Side-chain replacements in a minibinder against a glutaredoxin domain-containing protein

Target, a glutaredoxin domain-containing protein from Pentapetalae, possibly a single domain: MAAVTSLVAENPVVIFSRNNNCPMTHTVNSLITGFGANPVLYYLDRMPNRQQIESALAQLGRQQNQPAVFIGQQFIGGPTEREIETQREATGKRRELQKKSA

Starting minibinder, 81 residues: MSDRAKAFAKVVKMALDVFKVLPRRGMEHPLWQKFDAFMAKVKERIKRMEDEGYSLDEINAEIDRKQAEAMAKFTRLAAQQ

Folding the sequences together gives this model.
Amino acid sequence: MAAVTSLVAENPVVIFSRNNNCPMTHTVNSLITGFGANPVLYYLDRMPNRQQIESALAQLGRQQNQPAVFIGQQFIGGPTEREIETQREATGKRRELQKKSA
Amino acid sequence: MSDRAKAFAKVVKMALDVFKVLPRRGMEHPLWQKFDAFMAKVKERIKRMEDEGYSLDEINAEIDRKQAEAMAKFTRLAAQQ
């Protein structure tokens, strides 16, 4: 949804966590910083548009007990079939095989 | 950086999948250490593959193999507690 799209466009790595006491969020944050990245954490229990964000995350297939992670604006950690299906884009990539930079 | 971002994303996905089978952190402290060590080896392997000129497809296949290893190992260890 638009609310999530706006927030993930601001940073290359974004984490949505229910609150600041989630052990899985701390582990994911440590892993990401261990690779040298700087994630931005949004705590949903402190956001006025929480319901809009949670609705959008549910549409993406968010696992309810895990933080939602976006890398390069791509949702990570939900059901993987959609992401695999996107990579099966053989139907629409015939012209895009040019290997243009940017 | 683009190749690194894709491998990075798959590694984060591996962790999130393993989280589904790991118990709460407080009760499984040794399993979290084993997971950290496993992830350090994955990162080292990917760096070596990059240095040796492996393709993105080959690196992603290695990550997929490591994900299967992680799921089998940590599911088994979690069941043994």

The site is largely hydrophobic. Binder helix 1 lies across the target's helical residues Met24, Val28, Ile32 and Phe35 and its strand residues Val13, Val69, Ile71 and Ile76, while binder helix 2 meets target Leu31. Nothing here is measured; all structures and binding effects are computational predictions. Each round compares one binder replacement with the baseline, the best design so far.

Round 1. For Phe8Met, the model expects binding to rise. In helix 1, methionine keeps the ring's contacts with target Ile32, Phe35, Ala37 and Ile71 but gives up Val13. Binder Arg4 also settles against target Phe35. A flexible, unbranched chain may fit this hydrophobic pocket more comfortably. Met8 enters the baseline.

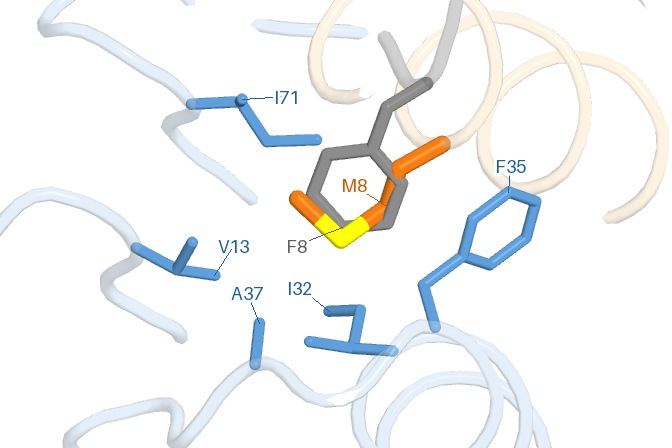
Phe8Met, with the old side chain gray, the new one orange, and target Val13, Ile32, Phe35, Ala37 and Ile71 blue. Only one of the repeated predictions is pictured each time, with dashes for its possible hydrogen bonds; only those that persist from model to model count as bonds in the text.

Round 2. Looking at Val11Phe, the predicted call is reduced binding. Valine in helix 1 touches both Leu31 and Phe35 of the target, whereas phenylalanine keeps only Phe35. The ring is probably too bulky to sit against both. Val11 stays.

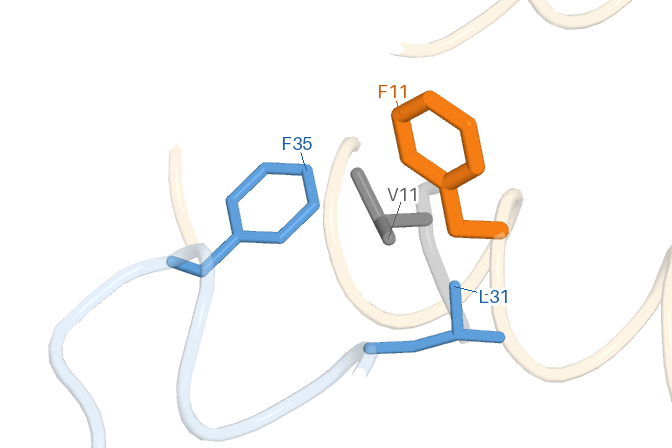
Val11Phe beside target Leu31 and Phe35.

Round 3. Summary for Ala5Leu: a neutral change in predicted binding. Alanine in helix 1 only grazes target Ile71, and leucine rests on it more fully. The added hydrophobic contact brings no evident benefit, so Ala5 stays.

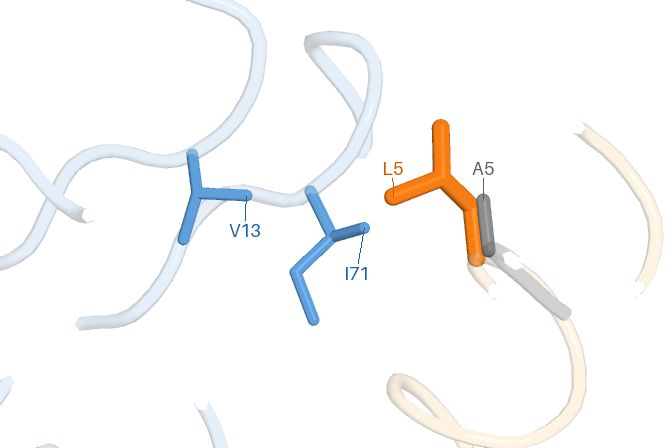
Ala5Leu near target Val13 and Ile71.

Round 4. For Arg4Ile, the model expects binding to hold. Both side chains lie against target Phe35 from the start of helix 1, but only arginine hydrogen-bonds to its backbone. That bond appears dispensable, perhaps because water can satisfy the same group. The baseline keeps Arg4.

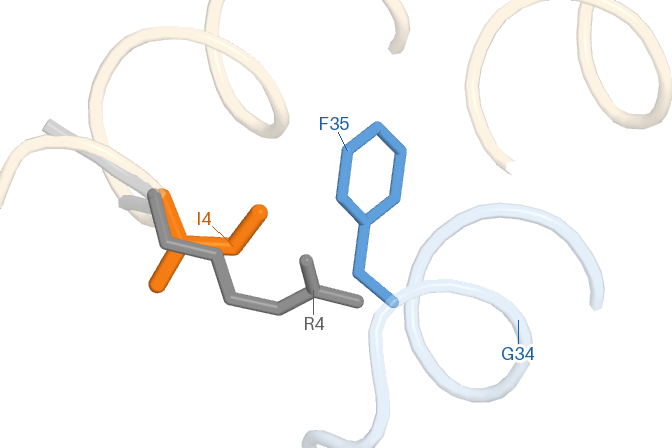
Arg4Ile beside target Gly34 and Phe35.

Round 5. With Lys13Thr, the predicted call is no effect on binding. Either residue in this helix 1 position merely brushes target Ile76, so shortening the chain and removing its charge seems to cost little. Binder Trp32 picks up target Pro23. Lys13 remains.

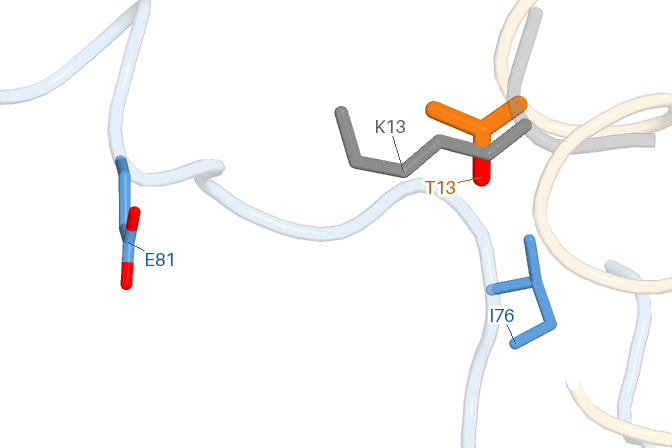
Lys13Thr with target Ile76 and Glu81.

Round 6. Summary for Met8Tyr: predicted to be neutral. Tyrosine trades target Ile32 for Val13 while keeping Phe35, Ala37 and Ile71. Binder Lys47 gains a hydrogen bond to the backbone of target Gly34, and binder Lys43 loses one to target Ser30. These exchanges may cancel, though it is unclear why tyrosine matches methionine when phenylalanine does not. Met8 stays.

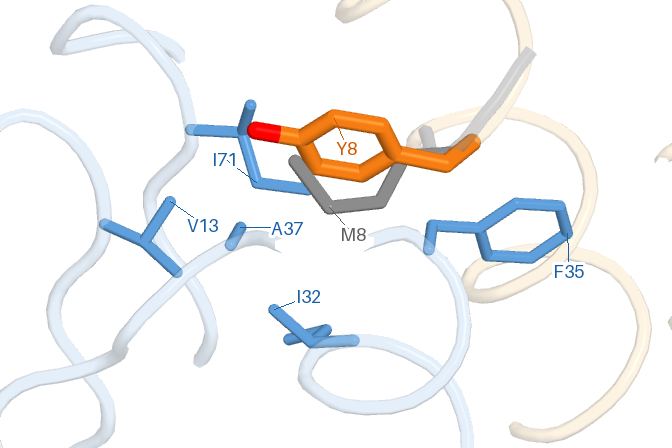
Met8Tyr among target Val13, Ile32, Phe35, Ala37 and Ile71.

Round 7. For Met8Asn, the model expects binding to fall. Asparagine still meets target Ile32 and Phe35 but no longer reaches Ala37 or Ile71. A short polar amide likely underfills the pocket and sheds water without compensating hydrogen bonds. The replacement is dropped.

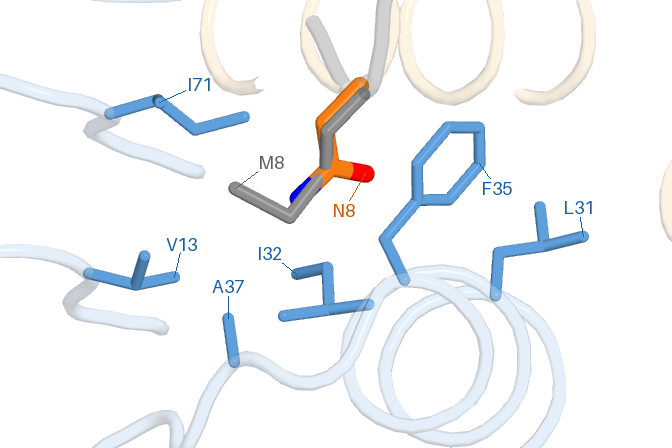
Met8Asn with target Ile32, Phe35, Ala37, Ile71 and their neighbors.

Round 8. Looking at Arg25Ile, the predicted call is greatly enhanced binding. Arginine in this binder loop has no stable target partner, and isoleucine only skims target Pro23. The larger change is in helix 2, where binder Trp32 now lies against target Pro23 and His26 and hydrogen-bonds to Thr27. Some contacts lapse, including binder Leu16 with target Ile76. The benefit is probably indirect, with an uncharged, hydrophobic loop residue letting this end of the binder settle differently. Ile25 joins the baseline.

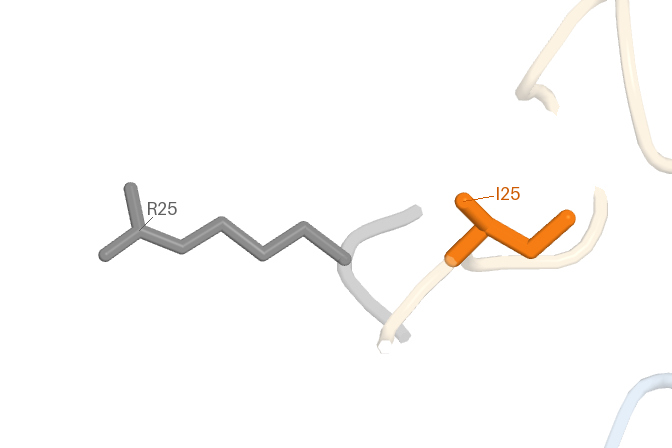
Arg25Ile, with the old binder laid onto the new pose and no target residue near enough to draw.

Round 9. Summary for Ile25Leu: no real change in modelled binding. Leucine makes the same glancing contact with target Pro23, while binder Leu16 loses target Met24. The loop seems indifferent to where the aliphatic chain branches. Ile25 is retained.

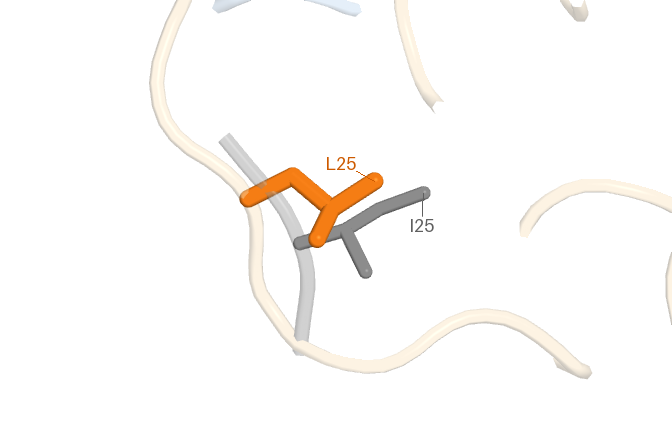
Ile25Leu, with no target residue within drawing distance.

Round 10. For Met8Leu, the model expects binding to fall sharply. Leucine keeps target Ile32, Phe35 and Ile71 but misses Ala37. Contacts also shift farther away: binder Val12 trades target Val28 for Ile71, and binder Trp32 loses target His26. Hydrophobicity alone appears insufficient, and the shorter, branched chain may alter how helix 1 sits. Met8 stays.

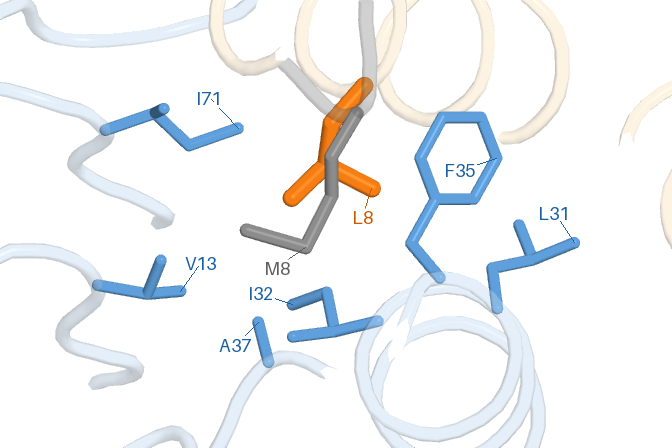
Met8Leu among target Ile32, Phe35, Ala37, Ile71 and nearby residues.

Round 11. With Ala9Trp, the predicted call is weaker binding. Alanine in helix 1 lightly touches target Ile71 and Ile76, whereas tryptophan spreads over both and adds Gln74 and Phe75. Meanwhile, binder Trp32 loses target His26 and its hydrogen bond to Thr27, and binder Leu16 loses target Met24. The indole may gain local contact by levering the far end out of place. Ala9 remains.

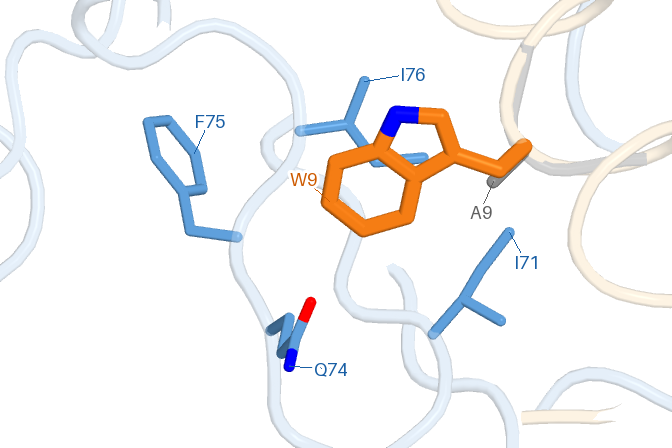
Ala9Trp against target Ile71, Gln74, Phe75 and Ile76.

Round 12. Summary for Met1Leu: a large predicted setback. The binder's terminal methionine covers target Ile71 and Gly72, but leucine reaches only Ile71. Binder Leu16 also loses target Pro67 and its backbone hydrogen bond to Gln66, and binder Trp32 leaves target His26. Methionine's reach may help set the pose, though the small local change hardly explains so large an effect. Met1 stays.

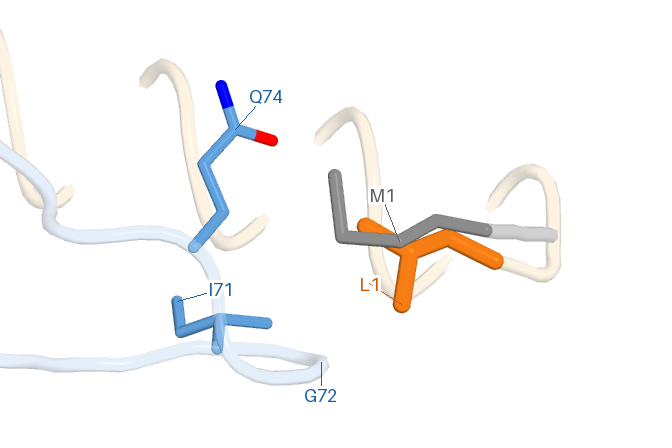
Met1Leu near target Ile71, Gly72 and Gln74.

Round 13. For Leu16Ile, the model expects binding to hold. Isoleucine in helix 1 keeps target Met24 but loses Pro67 and Gln66, including the backbone hydrogen bond. The binder's own Phe35 gains contact with target Thr27, which may compensate. The baseline keeps Leu16.

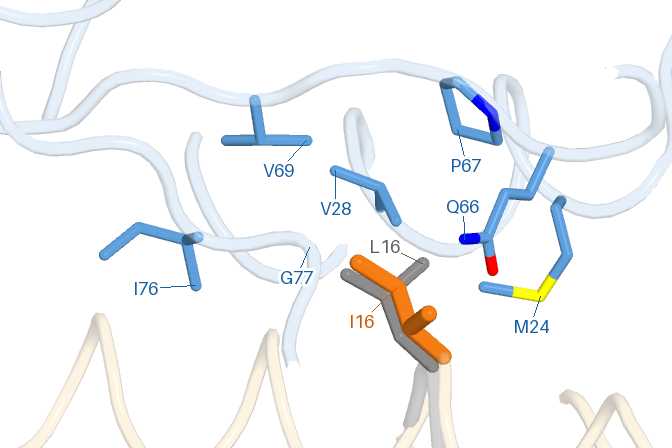
Leu16Ile with target Met24, Gln66, Pro67 and surrounding residues.

Round 14. Looking at Phe19Ala, the predicted call is enhanced binding. Late in helix 1, alanine still touches target Met24, as the ring does. Binder Trp32 exchanges target His26 for Met24, and binder Leu16 regains target Ile76. Removing bulk plausibly lets the surrounding side chains close in on the target. Ala19 is carried forward.

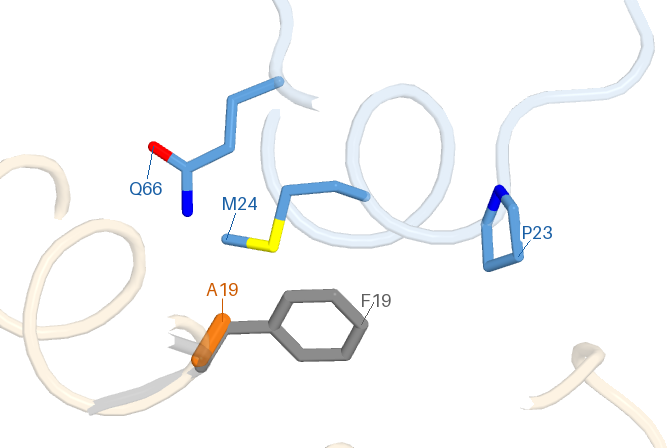
Phe19Ala beside target Pro23, Met24 and Gln66.

Round 15. Summary for Ala9Arg: a setback in predicted binding. Alanine now rests on target Ile76, and arginine adds Ile71 and a hydrogen-bonded contact with Gln74. However, binder Met1 loses target Gly72, and binder Trp32 loses its bond to target Thr27. As with tryptophan, a large residue here seems to disturb more than it adds. Ala9 stays.

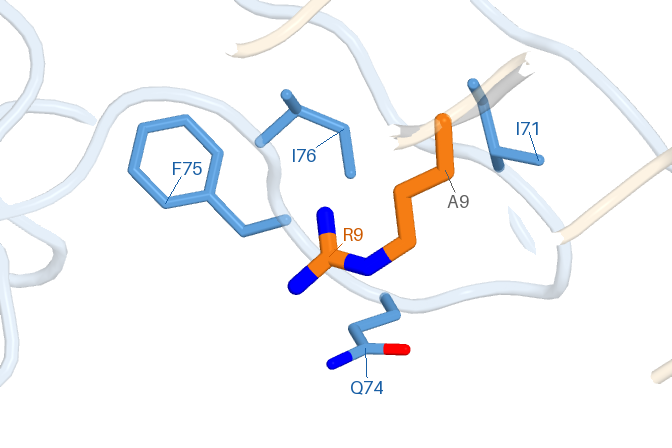
Ala9Arg against target Ile71, Gln74, Phe75 and Ile76.

Round 16. For Trp32Leu, the model expects binding to stay level. Leucine in helix 2 retains target Pro23 but gives up Met24 and the hydrogen bond to Thr27. Binder Lys13 gains a bond to the backbone of target Gly78, and binder Phe35 meets target Thr27, possibly offsetting the loss. The indole's hydrogen bond is therefore unlikely to explain earlier outcomes alone. Trp32 remains.

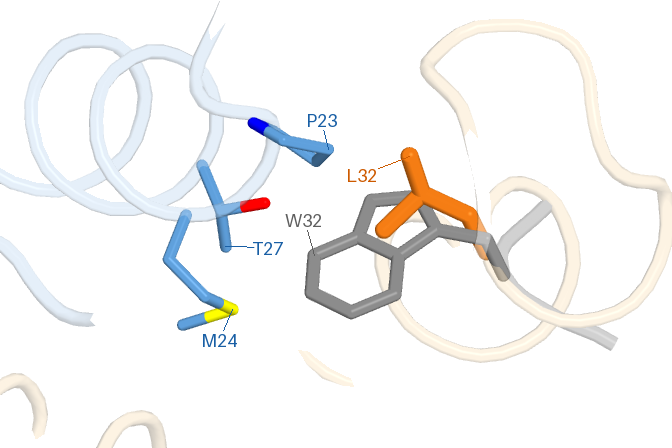
Trp32Leu beside target Pro23, Met24 and Thr27.

Round 17. With Lys13Arg, the predicted call is unchanged binding. In this baseline, lysine lies along target Ile76 and Gly77, and arginine does the same. Both offer a long stem with a positive tip, which probably makes them interchangeable. Lys13 stays.

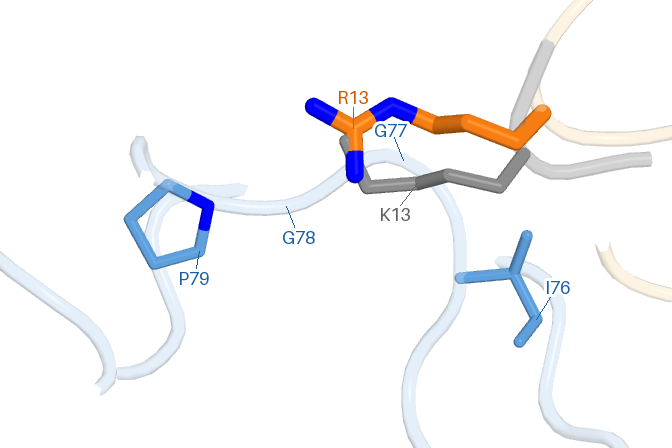
Lys13Arg along target Ile76, Gly77, Gly78 and Pro79.

The best design in the series comes from round 14. It carries Phe8Met, Arg25Ile and Phe19Ala, ranks far above the start in predicted binding, and has a confidently modelled interface.

Final sequence: MSDRAKAMAKVVKMALDVAKVLPRIGMEHPLWQKFDAFMAKVKERIKRMEDEGYSLDEINAEIDRKQAEAMAKFTRLAAQQ

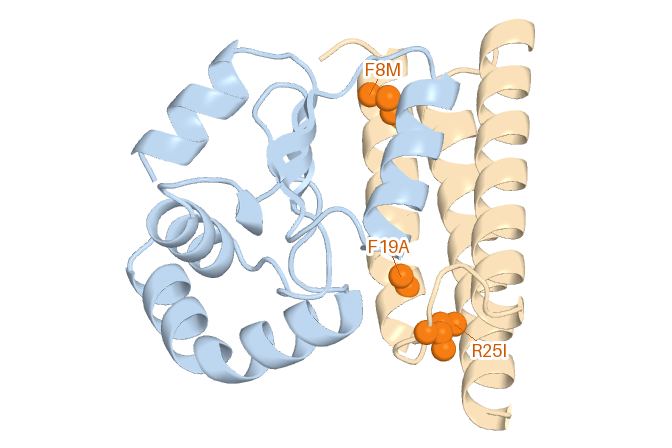
The whole final complex, with the target pale blue, the binder pale orange, and side chains that differ from the start as orange spheres.

Against this target, the predictions favor a hydrophobic face on binder helix 1. Met8 fills the pocket formed by target Ile32, Phe35, Ala37 and Ile71, supported by binder Val11, Val12 and Leu16, while binder Met1 covers target Ile71 and Gly72. Helix 2 adds Trp32 and Met39 along the target's helix, and binder Lys20 forms a salt bridge with target Glu83, although Val12, Lys20 and Met39 are never varied.

The favored binder side chains are methionine at 1, methionine or tyrosine at 8, alanine at 9 and 19, compact valine at 11, and isoleucine or leucine in place of arginine at 25. Positions 4, 5, 13, 16 and 32 tolerate the replacements tried. The predictions most strongly disfavor leucine at 1 or 8. They also count against asparagine or phenylalanine at 8 and bulky residues at 9, 11 or 19, even where the larger side chain touches more of the target.